A tyrosine on one helix of a tail assembly chaperone, from an unclassified Mesorhizobium, offers its ring to a nanobody. Around it lies a largely helical site that mixes hydrophobic side chains with asparagines and glutamates.

Target sequence: MKFVLTKEYRYWWPVKIERPDPVNPGKWQVQSYMHEFVGVSEDEAKALNKEIEALSTAEEKRAHEHDLLIKASRNWRDVIDDDKNAVEFTEELLRQALQDTWYRVGLYNAYASSLASPAARKGN

Starting nanobody: QVKLQESGGGLVQPGGSLRLSCASSVPLSNFIYLGWYRQAPGKQRELVAGIFLGLLTTYADSVKGRFTISRDDAKNTVFLQMNSLTTEDTAVYYCNALLGKRGQIYSYWGQGTQVTVSS

In silico complex, binder last:
Amino acid sequence: MKFVLTKEYRYWWPVKIERPDPVNPGKWQVQSYMHEFVGVSEDEAKALNKEIEALSTAEEKRAHEHDLLIKASRNWRDVIDDDKNAVEFTEELLRQALQDTWYRVGLYNAYASSLASPAARKGN
Amino acid sequence: QVKLQESGGGLVQPGGSLRLSCASSVPLSNFIYLGWYRQAPGKQRELVAGIFLGLLTTYADSVKGRFTISRDDAKNTVFLQMNSLTTEDTAVYYCNALLGKRGQIYSYWGQGTQVTVSS
């Protein structure tokens, strides 16, 4: 297909979260959902890198890493609450979710995977 | 079995340049962090440069502007370009990768490569 030049390139990507299974002790479960990422331009990446250079603490730098994921995200689907109701995407909810290490590692892995070249992913 | 192998170290004169390579046995996209550390005799190991998720780079103040971290995903290789070297850059340089799984961060290290800056 032809190259499509777009101002904001958006794509859906699966996120897999591995966490302890609350029903089966000692076992792991996989929860999953679809996350909508947006491409980050080289200029945007340079701006983010310049901002992190001004930070002086590990806490500030970790917050900046979360800001990358906020900037790279537009939506999600198949996310539910404890009552099985769909949860609409907001930046505030994503920032809260990133406090959960199982979710955070899952989202980090998903985003890194989405940026890998197609050739590098074919063996998976 | 994640394995990291550094290469490219050696003896170089002050003001010279050197390029270190770190080959990974698995795709670089499996890692949430890739970095270079160094340890001089009698000193603690320190961060030199790192890449978060292939986008956010950090540098130690002592190397900023002189060193550049980069990666080639097709070759599963991370690089450290070192320019304007001084004797203070003499150290063993280590490649480091952080793998995230099940909410845990697993750290993998290469064996190190010696860089010696001497007239």

That tyrosine, the target's Tyr108, is met by the binder's Ile32 from CDR1 and Phe52 and Leu53 from CDR2. CDR2 also gathers around the target's Leu68, while CDR3 reaches Glu18 and Trp28 on the target's strands. All structures and outcomes here are computed, not measured, and real binding may differ.

## Trial 1: I105Y

The CDR3 change I105Y is predicted to be strongly deleterious. The binder's Ile105 has no stable contact with the target, yet with tyrosine there the nanobody cannot be placed reliably. No lost contact explains this, though the larger ring may disturb the loop.

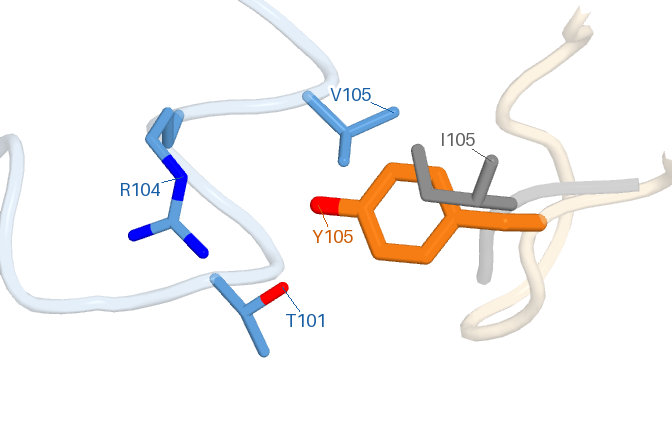
I105Y is overlaid on the earlier pose, with the old side chain in gray, the new one in orange and the target's Thr101, Arg104 and Val105 in blue. Dashes in these pictures mark polar contacts in a single prediction; the text follows the consensus of the predictions, so the two can differ.

## Trial 2: L53V, T57I, G103L

Computed binding falls sharply with L53V and T57I in CDR2 and G103L in CDR3. In the baseline, the binder's Leu53 lies against the target's Tyr108 and Tyr111, while the backbones of Thr57 and Gly103 hydrogen-bond to the target's Asn49 and Thr101, respectively. The variant has no dependable pose. Valine may fall short of the rings, or leucine may strain a turn that suits glycine, but the effects cannot be separated.

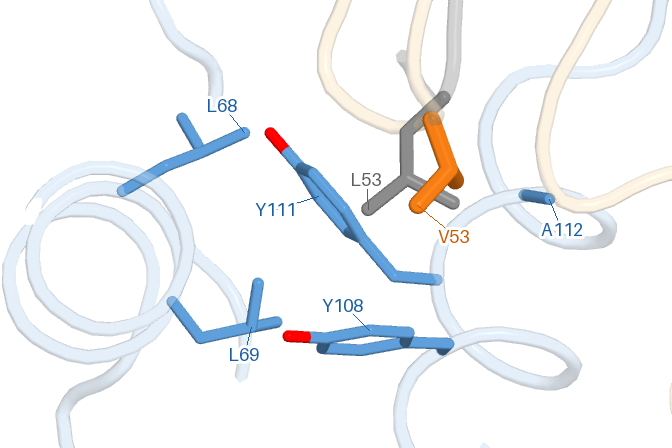
L53V is superimposed on the earlier pose among the target's Leu68, Tyr108 and Tyr111.

## Trial 3: G100D, R102P, G103D

A CDR3 carrying G100D, R102P and G103D greatly underperforms in silico. The binder's Arg102 normally rests on the target's Trp28 and forms a salt bridge with its Glu18, while the backbones of Gly100 and Gly103 bond to the target's Asn109 and Thr101. Proline cannot supply that charge, and all three changes restrict the backbone. Either effect could explain why no credible pose emerges.

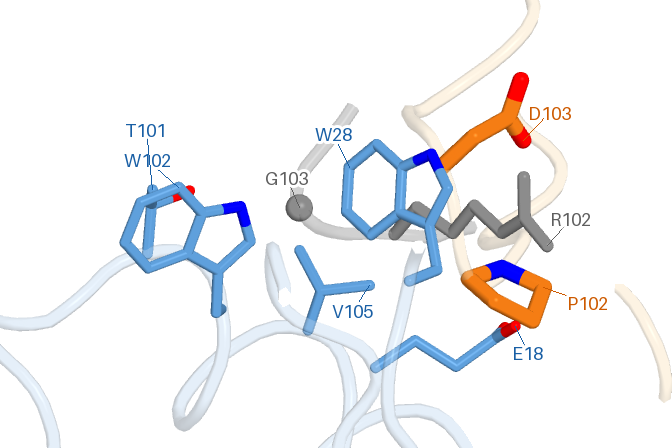
R102P and G103D are laid onto the earlier pose beside the target's Glu18, Trp28 and Thr101.

## Trial 4: S29R, L53F

With S29R in CDR1 and L53F in CDR2, the nanobody is predicted to bind much worse. The binder's small Ser29 sits against the target's Ala116 in the baseline, and its Leu53 against the target's Tyr108 and Tyr111. Both replacements add bulk, so crowding is plausible, but the variant's placement is too uncertain to show it.

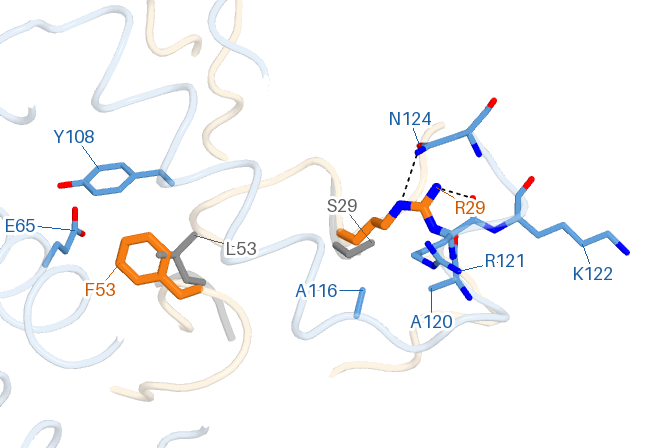
L53F and S29R appear with target residues including Glu65, Tyr108, Ala116 and Arg121.

## Trial 5: S29G

On its own, S29G is predicted to be beneficial, and it enters the baseline. Where serine rested on the target's Ala116, glycine only grazes Ala112, Ser113 and Ala116. Contact with the target's Ile52 also passes from the binder's Thr58 to its Leu56. The gain may therefore come from a small adjustment in how the loops settle.

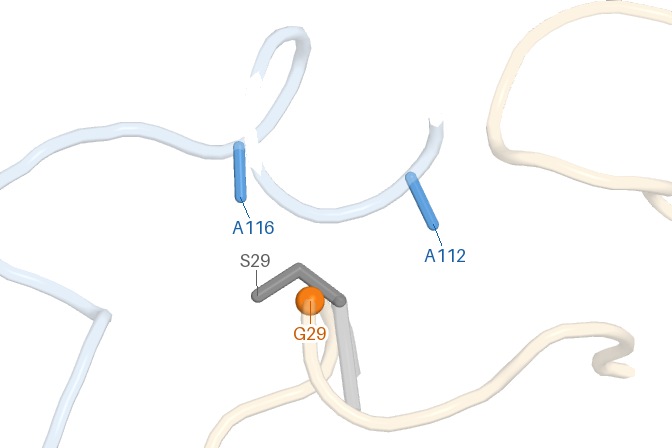
S29G is shown beside the target's Ala112 and Ala116.

## Trial 6: G29S, F52L, S107D

The modelled interface deteriorates with G29S, F52L and S107D. The binder's Phe52 spans the target's Glu65, Leu68 and Tyr108, whereas leucine meets only the target's Ile52, and the binder's Thr57 loses its bond to Asn49. The restored Ser29 hydrogen-bonds to the backbone of the target's Ala120, and CDR3 position 107 stays unengaged. Losing the ring is a likely cost, although this variant also undoes the preceding gain.

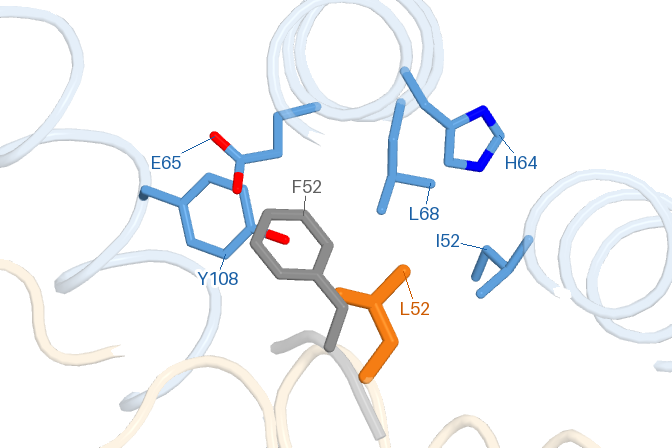
F52L is shown among the target's Ile52, Glu65, Leu68 and Tyr108.

## Trial 7: G29H

G29H is predicted to be neutral, so glycine stays. Histidine leans on the target's Ala116 and Arg121, and the binder's Thr58 regains the target's Ile52. These added contacts bring no evident advantage over the light touch of glycine.

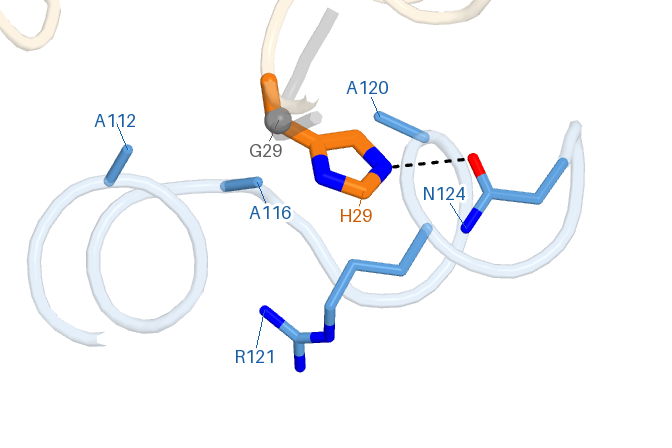
G29H appears near the target's Ala116, Ala120 and Arg121.

## Trial 8: N30F, T58N, G100S

Combining N30F, T58N and G100S, one in each CDR, sends computed binding far down. In the baseline, the binder's Asn30 skims the target's Asn109, its Gly100 bonds to that residue through the backbone, and its Thr58 has no lasting partner. The variant cannot be positioned with confidence. Serine might distort the backbone at position 100, but the other changes could equally be responsible.

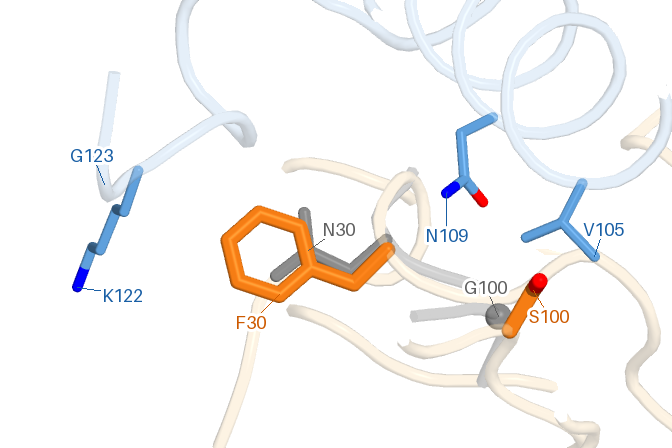
G100S and N30F are overlaid on the earlier pose with the target's Val105, Asn109, Lys122 and Gly123.

## Trial 9: I32M

The CDR1 variant I32M underperforms in silico. Methionine still contacts the target's Tyr108, as isoleucine does, but the nanobody's pose shifts. A compact, branched side chain may seat against this ring better than a longer, flexible one.

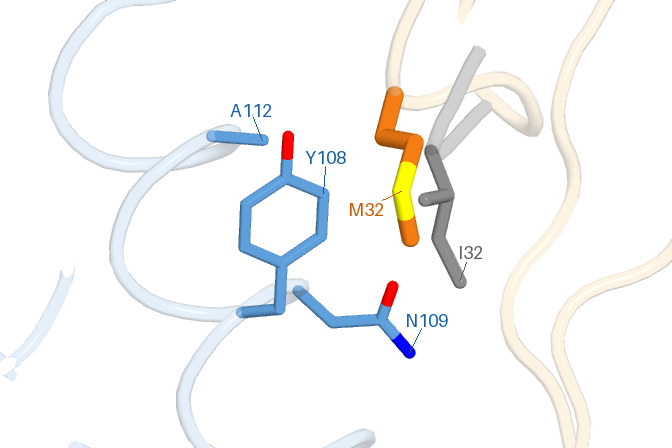
I32M is shown with the target's Tyr108, Asn109 and Ala112.

## Trial 10: Y33R

The modelled interface improves with Y33R in CDR1, which is carried forward. Neither side chain holds a steady contact with the target in this comparison, and the binder's Leu56 lets go of the target's Ile52. The contacts do not account for the gain.

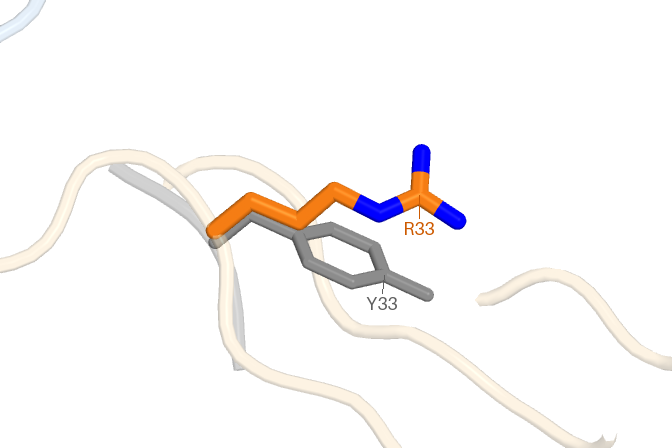
Y33R is shown with no target residue close enough to draw.

## Trial 11: N30R, L56F, S107D

Together, N30R, L56F and S107D are predicted to be highly deleterious. The binder's Leu56 fits against the target's Leu48 and Leu68, but phenylalanine lies instead against Val40, Ala45 and Leu115. The neighbouring binder residue Leu55 also trades the target's Leu68 for Leu115. The binder's Arg30 makes only glancing contacts, and its Asp107 no stable ones. The ring may be drawing CDR2 away from Leu68, though it is not tested alone.

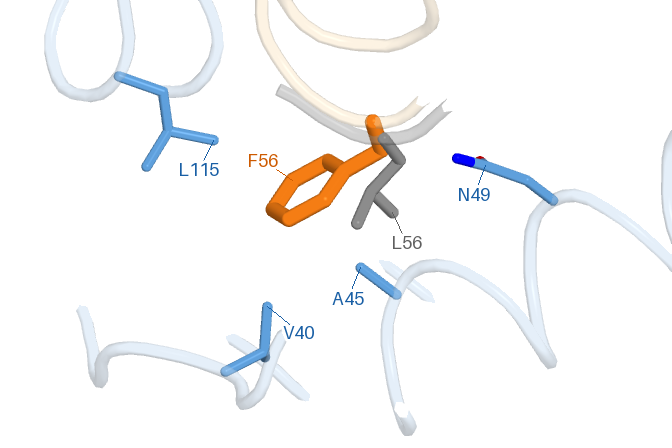
L56F appears with the target's Val40, Ala45, Asn49 and Leu115, the old binder laid onto the new pose.

## Trial 12: F31L, L55M

The design with F31L and L55M is predicted to bind better and becomes the baseline. In CDR1, either residue at position 31 merely brushes the target's Ala112. In CDR2, Met55 keeps leucine's contacts with the target's Val40 and Leu68 and adds Leu115, giving up Ala45 and a backbone bond to Asn49. Its flexible chain may suit this patch by reaching Leu115 without leaving Leu68, although F31L could share the credit.

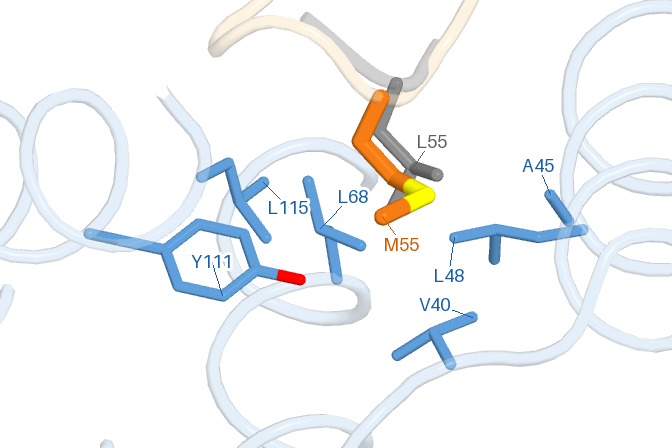
L55M is shown among target residues including Val40, Leu68, Tyr111 and Leu115.

## Trial 13: G29S, T58S, L98E

Computed binding goes up with G29S, T58S and L98E, and all three are kept. The binder's Ser29 settles on the target's Ala116, replacing glycine's faint contacts, and its Met55 gains the target's Tyr111. Positions 58 in CDR2 and 98 in CDR3 have no steady partner before or after. Since glycine did better than serine earlier, either the preference at position 29 depends on context or the other changes outweigh it.

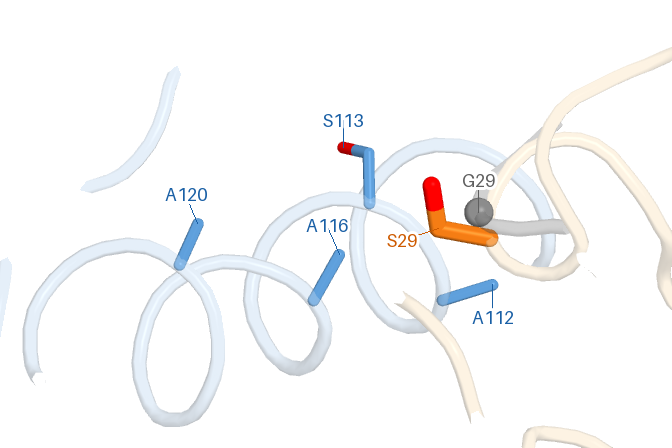
G29S is shown beside the target's Ala112, Ser113, Ala116 and Ala120.

## Trial 14: R33V, Q104E, S107D

The modelled interface deteriorates severely with R33V, Q104E and S107D. In the current baseline the binder's Arg33 forms a salt bridge with the target's Glu65, which valine cannot replace. In CDR3, position 104 still just grazes the target's Val105, and position 107 remains unengaged. Despite new contacts elsewhere, the binder's Phe52 leaves the target's Leu68 and Tyr108, and its Met55 also leaves Leu68. The salt bridge may help hold this cluster in place, but the added negative charges could also matter.

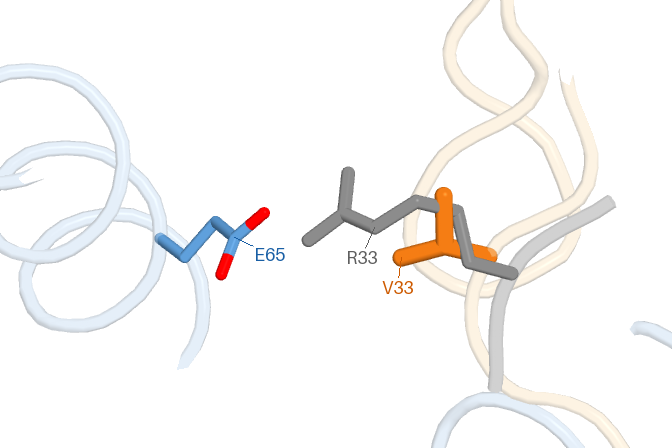
R33V is shown with the target's Glu65.

## Trial 15: F52K

The single CDR2 change F52K lowers computed binding steeply. Lysine forms a salt bridge with the target's Glu65 but gives up the ring's contacts with Leu68 and Tyr108. The binder's Met55 also loses the target's Leu68 and Tyr111, and its Leu56 exchanges the target's Leu48 for Ala45. An ion pair appears to be a poor substitute for a ring in the middle of a hydrophobic cluster.

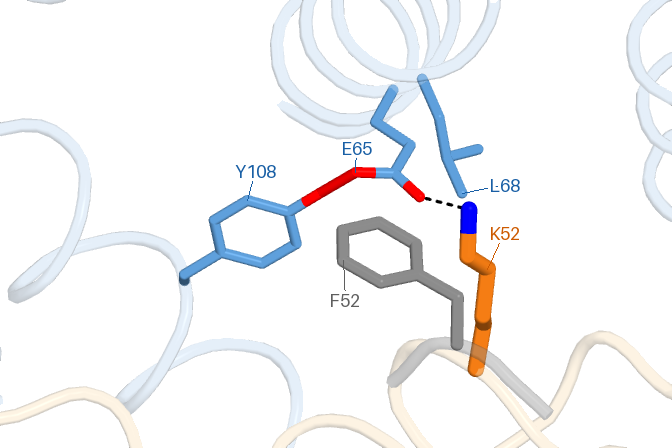
F52K is shown among the target's Glu65, Leu68 and Tyr108.

## Trial 16: S29W, K101Y, I105D

The variant bearing S29W, K101Y and I105D is predicted to bind worse. The binder's Trp29 meets the target's Ala116, as serine does, and its Tyr101 makes the same slight contacts as lysine with the target's Glu18 and Val105. The binder's Asp105 replaces a faint touch on Val105 with a salt bridge to the target's Arg104. These contacts give no clear reason for the decline.

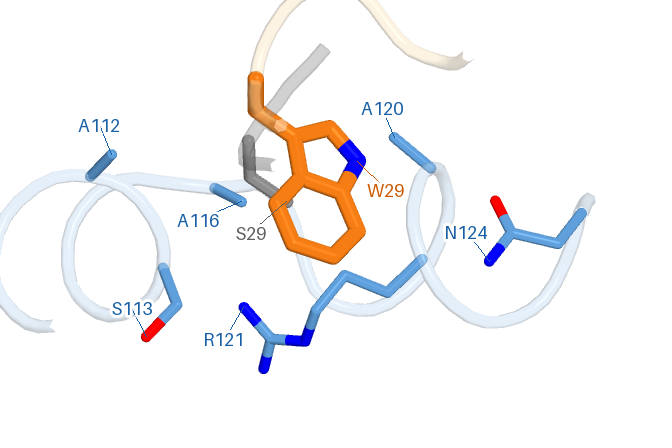
S29W appears with target residues including Ala112, Ala116, Ala120 and Arg121.

## What the target asks of a binder

The best design is the baseline from trial 13, which far outperforms the starting nanobody in silico and has a confidently predicted interface. It carries F31L, Y33R, L55M, T58S and L98E, with position 29 back at serine.

Final sequence: QVKLQESGGGLVQPGGSLRLSCASSVPLSNLIRLGWYRQAPGKQRELVAGIFLGMLTSYADSVKGRFTISRDDAKNTVFLQMNSLTTEDTAVYYCNAELGKRGQIYSYWGQGTQVTVSS

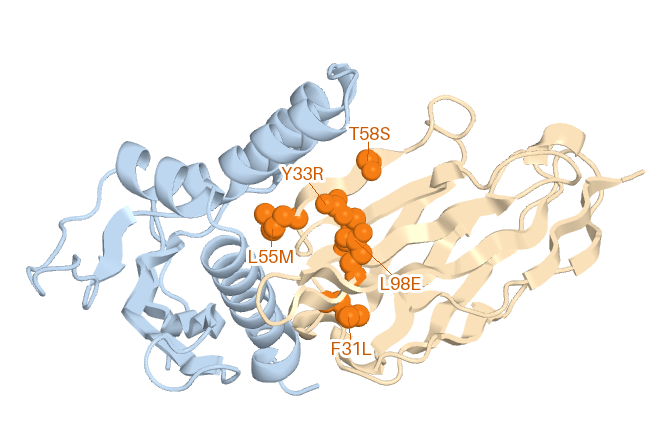
The final complex shows the target in pale blue and the binder in pale orange, with side chains that differ from the start as orange spheres.

The predictions favor a hydrophobic cluster over the target's Leu68, Tyr108 and Tyr111. On the binder, this means a branched isoleucine at 32, an aromatic ring at 52, leucines at 53 and 56, and a flexible methionine at 55. Single changes support Ile32 and Phe52, while the evidence for the others comes from combinations.

Around this core, the favored design pairs positive side chains with glutamates: the binder's Arg33, Arg102 and framework Lys64 meet the target's Glu65, Glu18 and Glu53, respectively. The backbones of its Thr57, Gly100 and Gly103 bond to the target's Asn49, Asn109 and Thr101, and every combination that replaces either glycine fares far worse. Binder position 29 is more permissive, accepting serine, glycine or histidine.

The predictions disfavor a charge in place of the binder's Phe52, a tyrosine at its position 105, and changes that pull CDR2 off the target's Leu68. They favor keeping that hydrophobic fit intact over trading it for another salt bridge.